Scientist: The target is a Bacillota transposase, possibly just one domain: MIQIDDAGSGSFVGGTCIGFYRPETNEYYFDIIPVELYAIDNFKKKLYLDNVVEIAKKAFKALKVNQHETIEICRGYMFEKLKPWLTDNGFCWYVTQITGRIQEVVEKNFELYTIKLGLPEEYIKYTRYPFHFHKLLRWVLSDYSNRIPLCKVGWKSWQKLKDITPSISYAKMEHVNYYCLKCGKRIRKGSNVAVLKFYSNQLNYIYLHKGCEVQHLKAGDAAMPAQPLR

The starting minibinder is: DERDERERAFLIEILRQAVAFAEREGSESADTLRELLADVESNDIRVSSAFSQLFFIMMDSEDATSRFIDRLLIAYAESEQQ

A model of the two together, with the target as the first chain:
Amino acid sequence: MIQIDDAGSGSFVGGTCIGFYRPETNEYYFDIIPVELYAIDNFKKKLYLDNVVEIAKKAFKALKVNQHETIEICRGYMFEKLKPWLTDNGFCWYVTQITGRIQEVVEKNFELYTIKLGLPEEYIKYTRYPFHFHKLLRWVLSDYSNRIPLCKVGWKSWQKLKDITPSISYAKMEHVNYYCLKCGKRIRKGSNVAVLKFYSNQLNYIYLHKGCEVQHLKAGDAAMPAQPLR
Amino acid sequence: DERDERERAFLIEILRQAVAFAEREGSESADTLRELLADVESNDIRVSSAFSQLFFIMMDSEDATSRFIDRLLIAYAESEQQ
């Protein structure tokens, strides 16, 4: 029997993890849908859903899945193109709630993947909702030109937010346990910081070390997004 | 566990408010939100998957319902940090 699950489909940052697990043998396979398939044209064509089928073909080969194995699929929209492919290839499948080891595999590997993209582990580790959009948006806007290529920019809501230009002020850091979202290093209480402020359906503050805000200070670009030339 | 039950109860509350808002506004998302609410209430979908699906509905929309859902999720995220 093969269980199929996903993680990160609701994360603005990164692609999406697709996982396959055989409980009888404790074998698993996973892969990441590349974020490039969430670019505007690719996302509109739903190429990320086609990629789920390509990942499944590789997984079934690696796990030596036979047509007598029942396939359990996690409920959700990520598997819309997989289901007809399974039927066309003679597999028996059904949708069910999936929990346990496969959920842990896909969620942990998506977390590790985003850490490799540059999300600070401390930034995502301390909440049950670490991939909340406004949290991720603050991270992206801290180093826009390097981080926007890592995002699901095909999402419609992003089109309303892409022109956000944070205002900059300077202050002494009054809070403890903060990390600079650009360099990833701790900000000490009492140190000089740049404070970025913007609105995104809530008021947001970003704290950067003085010197880490350089991308936001370019002459004539204060009213522009951090992206230098698009 | 106890945390999962709180999250499920909160998700049902968010979805009920989102459906009511979407229906009042005539939103295209109303049917999809109603289906997700039913799946959560019948325990046919895992809580983490349901949050991801709700977030996708919000992000792939451009209407007042999208902003309303976002405000509910902001409030949830703020309460979680306490």

How does it sit?

Colleague: Binder helix 3 lies against the target's G10, F43, Y77, F133 and W155, and the preceding loop meets target R75 and Q97. Helix 4 runs past target H132, H134 and N201, while helix 1 reaches target R128. All structures and binding effects here are computed, not measured.

Scientist: Are D to E at position 63 and R to Y at 67, in helix 4, beneficial?

Colleague: No, they are predicted to be strongly detrimental. D63 grazes target K160, and R67's backbone hydrogen-bonds to target N201. Neither replacement holds a steady contact, and the binder shifts, despite relieving possible repulsion between R67 and K160.

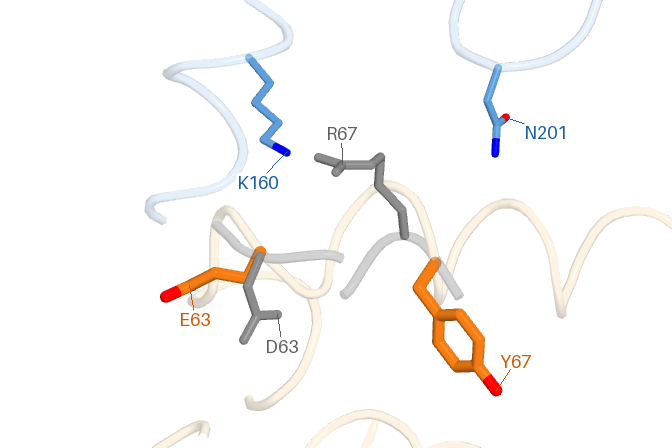
Binder R67Y and D63E near target K160 and N201, with old side chains gray, new ones orange and target residues blue. Here and below, any dashes link polar atoms that lie close in one sampled model; the text follows the consensus of the predictions, so the two can differ.

Scientist: Summarise the consequence of R to L at loop position 46 with Q to V at 53 in helix 3.

Colleague: Greatly reduced predicted binding, with no reliable pose. R46 forms a salt bridge with target D5 and hydrogen-bonds to the target's I98 backbone, which leucine's side chain cannot do. Q53 only brushes target G76 and Y77, so I suspect the arginine matters more.

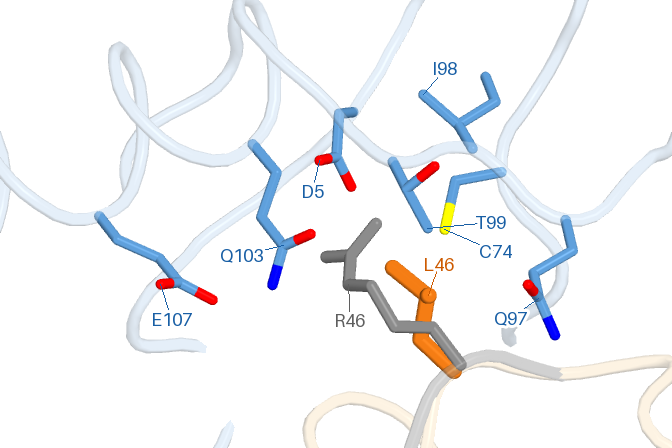
R46L laid onto the earlier pose, near target D5, I98 and E107.

Scientist: True or false: with F to Q at 55 in helix 3 and A to V at 77 in helix 4, it binds less tightly.

Colleague: False; it is predicted to bind more tightly. F55 simply rests on target G10, whereas Q55 hydrogen-bonds to the target backbone at G10, F131 and F133, and to Y129. Its amide can both donate and accept, which probably suits that exposed backbone. V77 keeps alanine's contact with target H132. Their contributions aren't separable, and both carry forward.

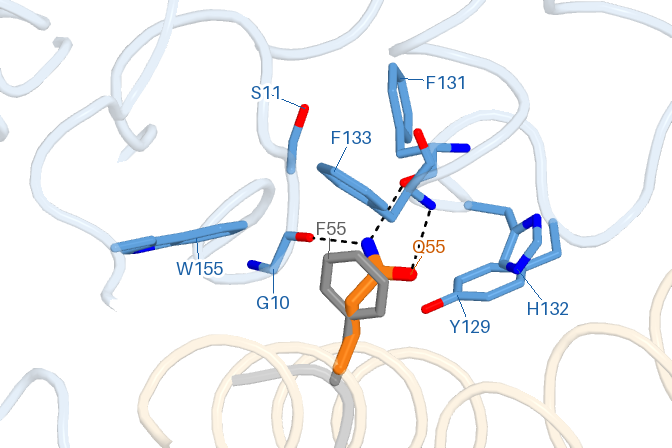
F55Q among target G10, Y129, F131 and F133.

Scientist: Do D to V at 39 in helix 2 and I to E at loop position 45 push affinity up or down?

Colleague: Far down, in the prediction. D39 pairs with the charge of target R75, while I45 leans on that arginine and bonds through its backbone to target Q97. Both positions lose steady contact, so moving the acid apparently cannot replace that arrangement.

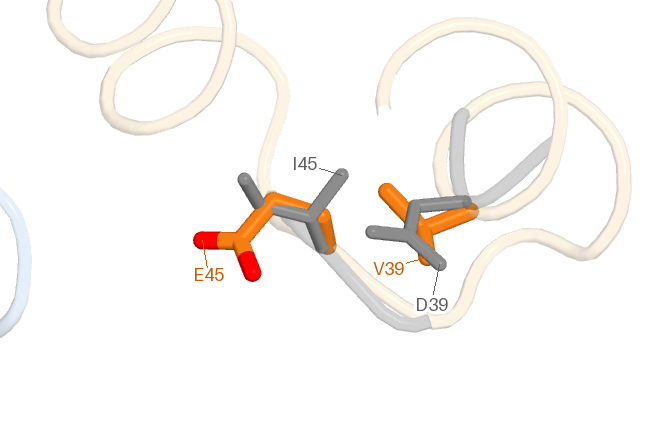
I45E and D39V, with the old binder laid onto the new pose.

Scientist: True or false: S to R at 52 in helix 3, with R to K at 67, strengthens binding.

Colleague: False; modelled binding gets weaker. S52 skims target S9 and G10, while R52 reaches the target's D6 backbone and forms a salt bridge with its E107. K67 retains the backbone bond to target N201. These contacts don't explain the decline.

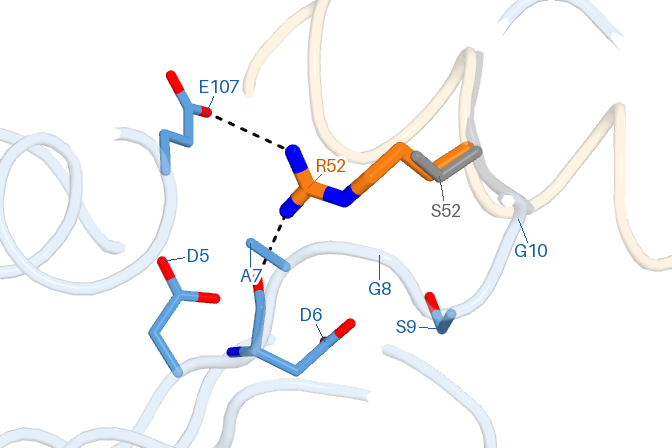
S52R near target D6, S9, G10 and E107.

Scientist: Classify the effect of D to E at loop position 44 with F to V at 51 in helix 3.

Colleague: Predicted binding is increased. The longer E44 keeps the salt bridge and backbone bond to target R75, and the smaller V51 still touches target Y129. Elsewhere, binder D4 gains a salt bridge with target R128, though the cause of the improvement is unclear. Both substitutions join the best design so far.

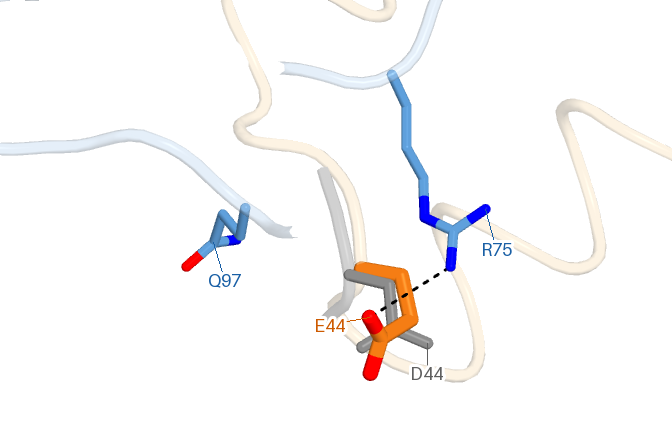
D44E beside target R75 and Q97.

Scientist: Can M to V at 59 in helix 3, with R to N at 67, be regarded as beneficial?

Colleague: No, the pair is computed to be very detrimental. M59 lies against target F133, W155 and S157; the shorter, branched valine loses F133. N67 preserves the contacts with target N201, so methionine's reach may be what is missing.

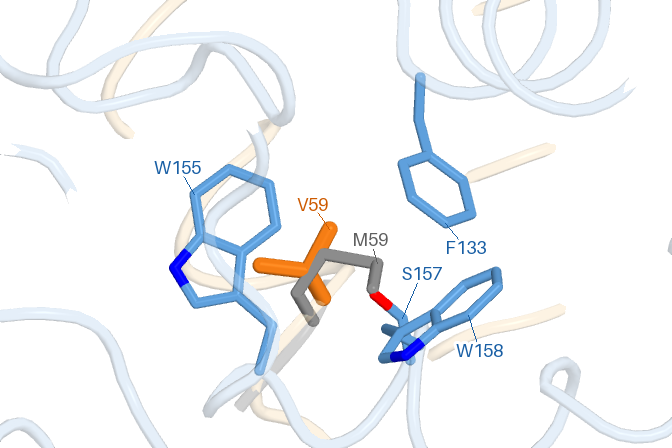
M59V near target F133, W155 and S157.

Scientist: What follows from F to L at 56 in helix 3 and I to G at 74 in helix 4?

Colleague: Sharply reduced predicted binding. F56 touches target F43, Y77 and W155, but leucine misses F43. Glycine gives up I74's packing against target H134 and Q202, and may also loosen the helix.

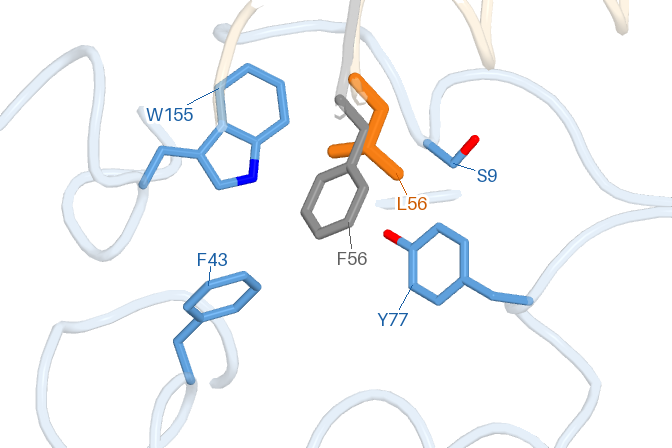
F56L beside target F43, Y77 and W155.

Scientist: True or false: D to E at both 39 and 63 makes it bind less tightly than the best design so far.

Colleague: False; predicted binding is roughly equal. E39 keeps the salt bridge to target R75, and E63 still rests against target K160. Either acid length seems tolerated, but the aspartates stay.

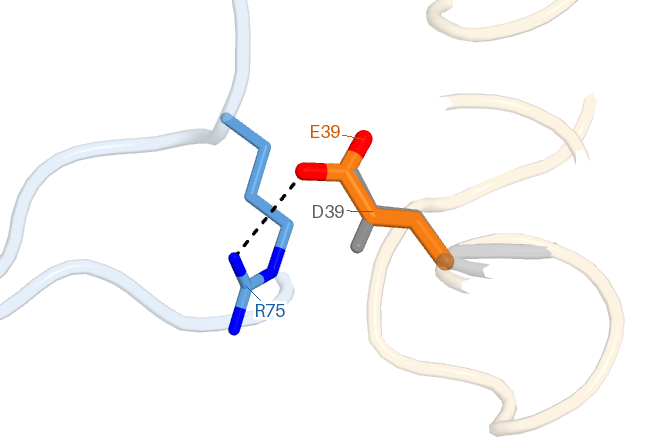
D39E beside target R75.

Scientist: What is your opinion of F to Q at 56 with S to W at loop position 61: affinity up or down?

Colleague: Well down, as modelled. Q56 hydrogen-bonds to target Y77 but loses F43 and W155, suggesting that this aromatic patch prefers a ring. W61, like serine, only grazes target K156 and S157, gaining little for its bulk.

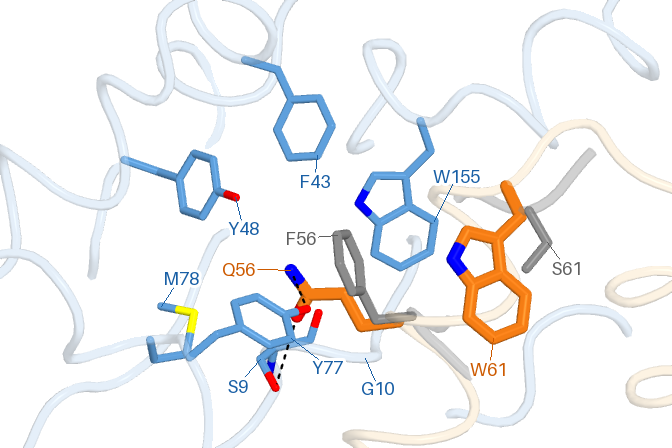
F56Q and S61W, with target F43, Y77 and W155.

Scientist: True or false: S to P at 52 and D to K at 60, both in helix 3, strengthen binding.

Colleague: False; predicted binding gets much weaker. In the best design so far, S52 hydrogen-bonds to target S9 and G10. Proline loses those bonds and may distort the helix. K60 loses D60's backbone bond to target K156, perhaps through charge repulsion.

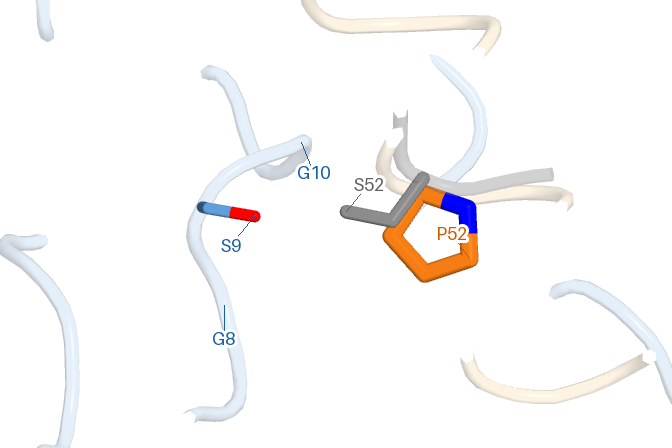
S52P beside target G8, S9 and G10.

Scientist: How would you classify D to W at 60 with I to L at 74?

Colleague: Predicted binding is greatly decreased. W60 trades the bond to target K156 for contact with target F43. L74 touches target H132 instead of H134 and Q202, so side-chain shape may matter as much as hydrophobicity.

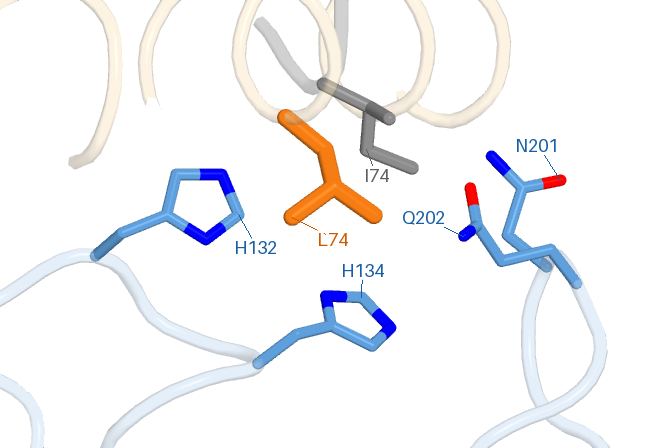
I74L near target H132, H134 and Q202.

Scientist: Is D to G at 4 in helix 1, with R to F at 46, beneficial?

Colleague: No, it is predicted to be highly detrimental, and no dependable pose emerges. Glycine cannot form D4's salt bridge with target R128, nor can phenylalanine replace R46's with target D5 and E107. Both variants lacking R46 lose a reliable pose, though neither isolates it.

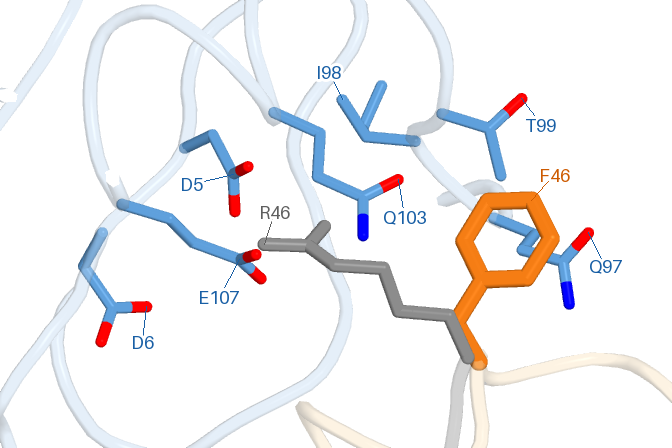
R46F laid onto the earlier pose, near target D5, Q103 and E107.

Scientist: Summarise S to R at 48 with M to F at 58, both in helix 3.

Colleague: Reduced predicted binding. R48 turns serine's hydrogen bond to target E107 into a salt bridge and touches target Y129. F58, like methionine, meets target F133, and adds a backbone bond to target S157. The contacts leave the drop unexplained.

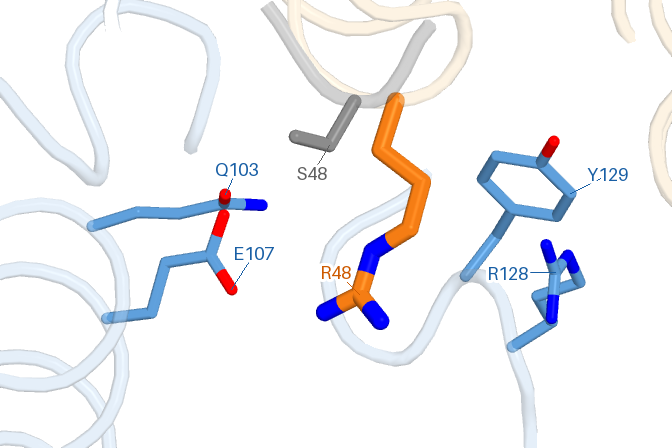
S48R near target E107 and Y129.

Scientist: True or false: F to L at 56 with D to R at 60 binds less tightly.

Colleague: True, much less tightly in the prediction. L56 again misses target F43, while R60 leaves target K156 for target Y77. Losing the ring, the acid or both could be responsible.

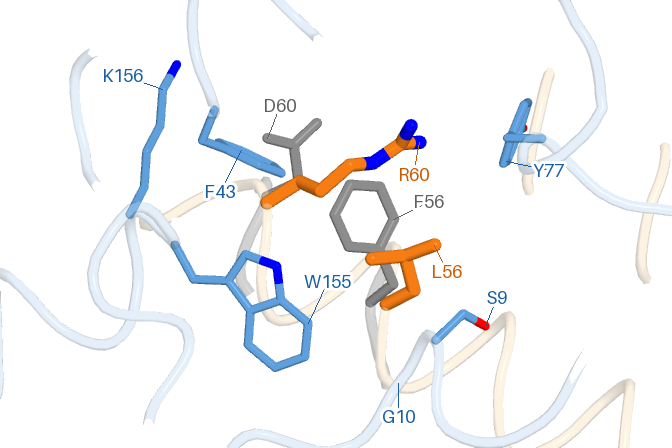
F56L and D60R near target F43, Y77 and K156.

Scientist: Do S to L at 52 and D to S at 70 in helix 4 move affinity up or down?

Colleague: Steeply down, by prediction, and the pose changes. L52 swaps serine's hydrogen bonds for packing against target G10, F133 and W155. D70 bonds to target H134 and N201, whereas the shorter, uncharged S70 holds only N201's backbone.

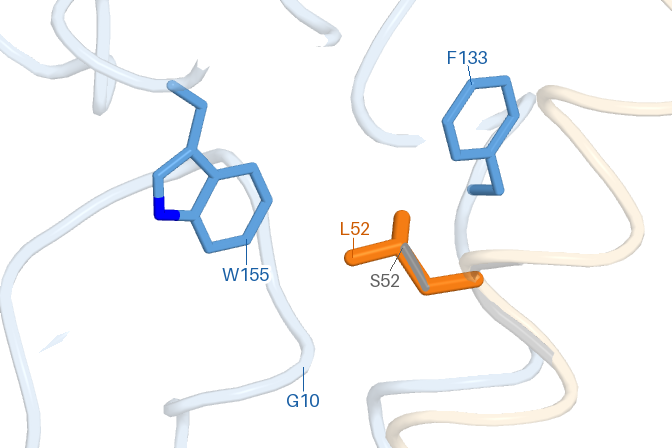
S52L near target G10, F133 and W155, with the old binder laid onto the new pose.

Scientist: Which design is best overall?

Colleague: The one with E44, V51, Q55 and V77, predicted to bind far better than the start: DERDERERAFLIEILRQAVAFAEREGSESADTLRELLADVESNEIRVSSAVSQLQFIMMDSEDATSRFIDRLLIAYVESEQQ

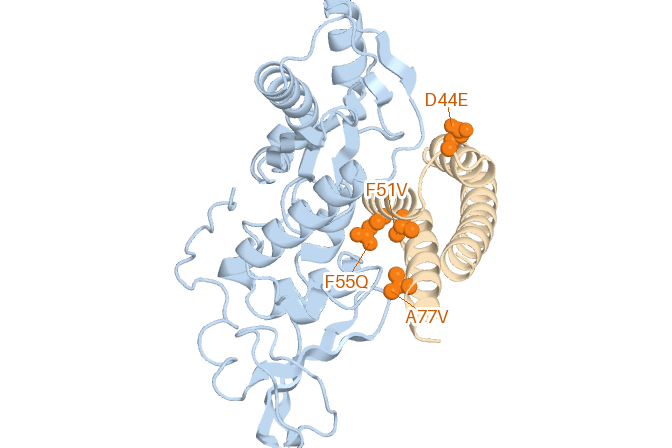
The final complex, target pale blue and binder pale orange, with side chains that differ from the start as orange spheres.

Scientist: What does this target want from a binder?

Colleague: Substitutions came in pairs, so individual preferences are inferred. The predictions favor acids at binder 39 and 44, with I45, around target R75, and arginine at 46 facing target D5 and E107. Near the target's G10 loop, they favor a small polar serine at 52 and glutamine at 55, accompanied by valines at 51 and 77. F56 and M59 suit the target's aromatics, while D60 meets its K156, and D70 and I74 its H134.

They disfavor hydrophobic replacements for R46, smaller side chains at 56 or 59, bulk or proline at 52, and basic or bulky residues at 60. Variants adding an arginine toward target E107 also fare worse, so a new salt bridge does not guarantee better predicted binding.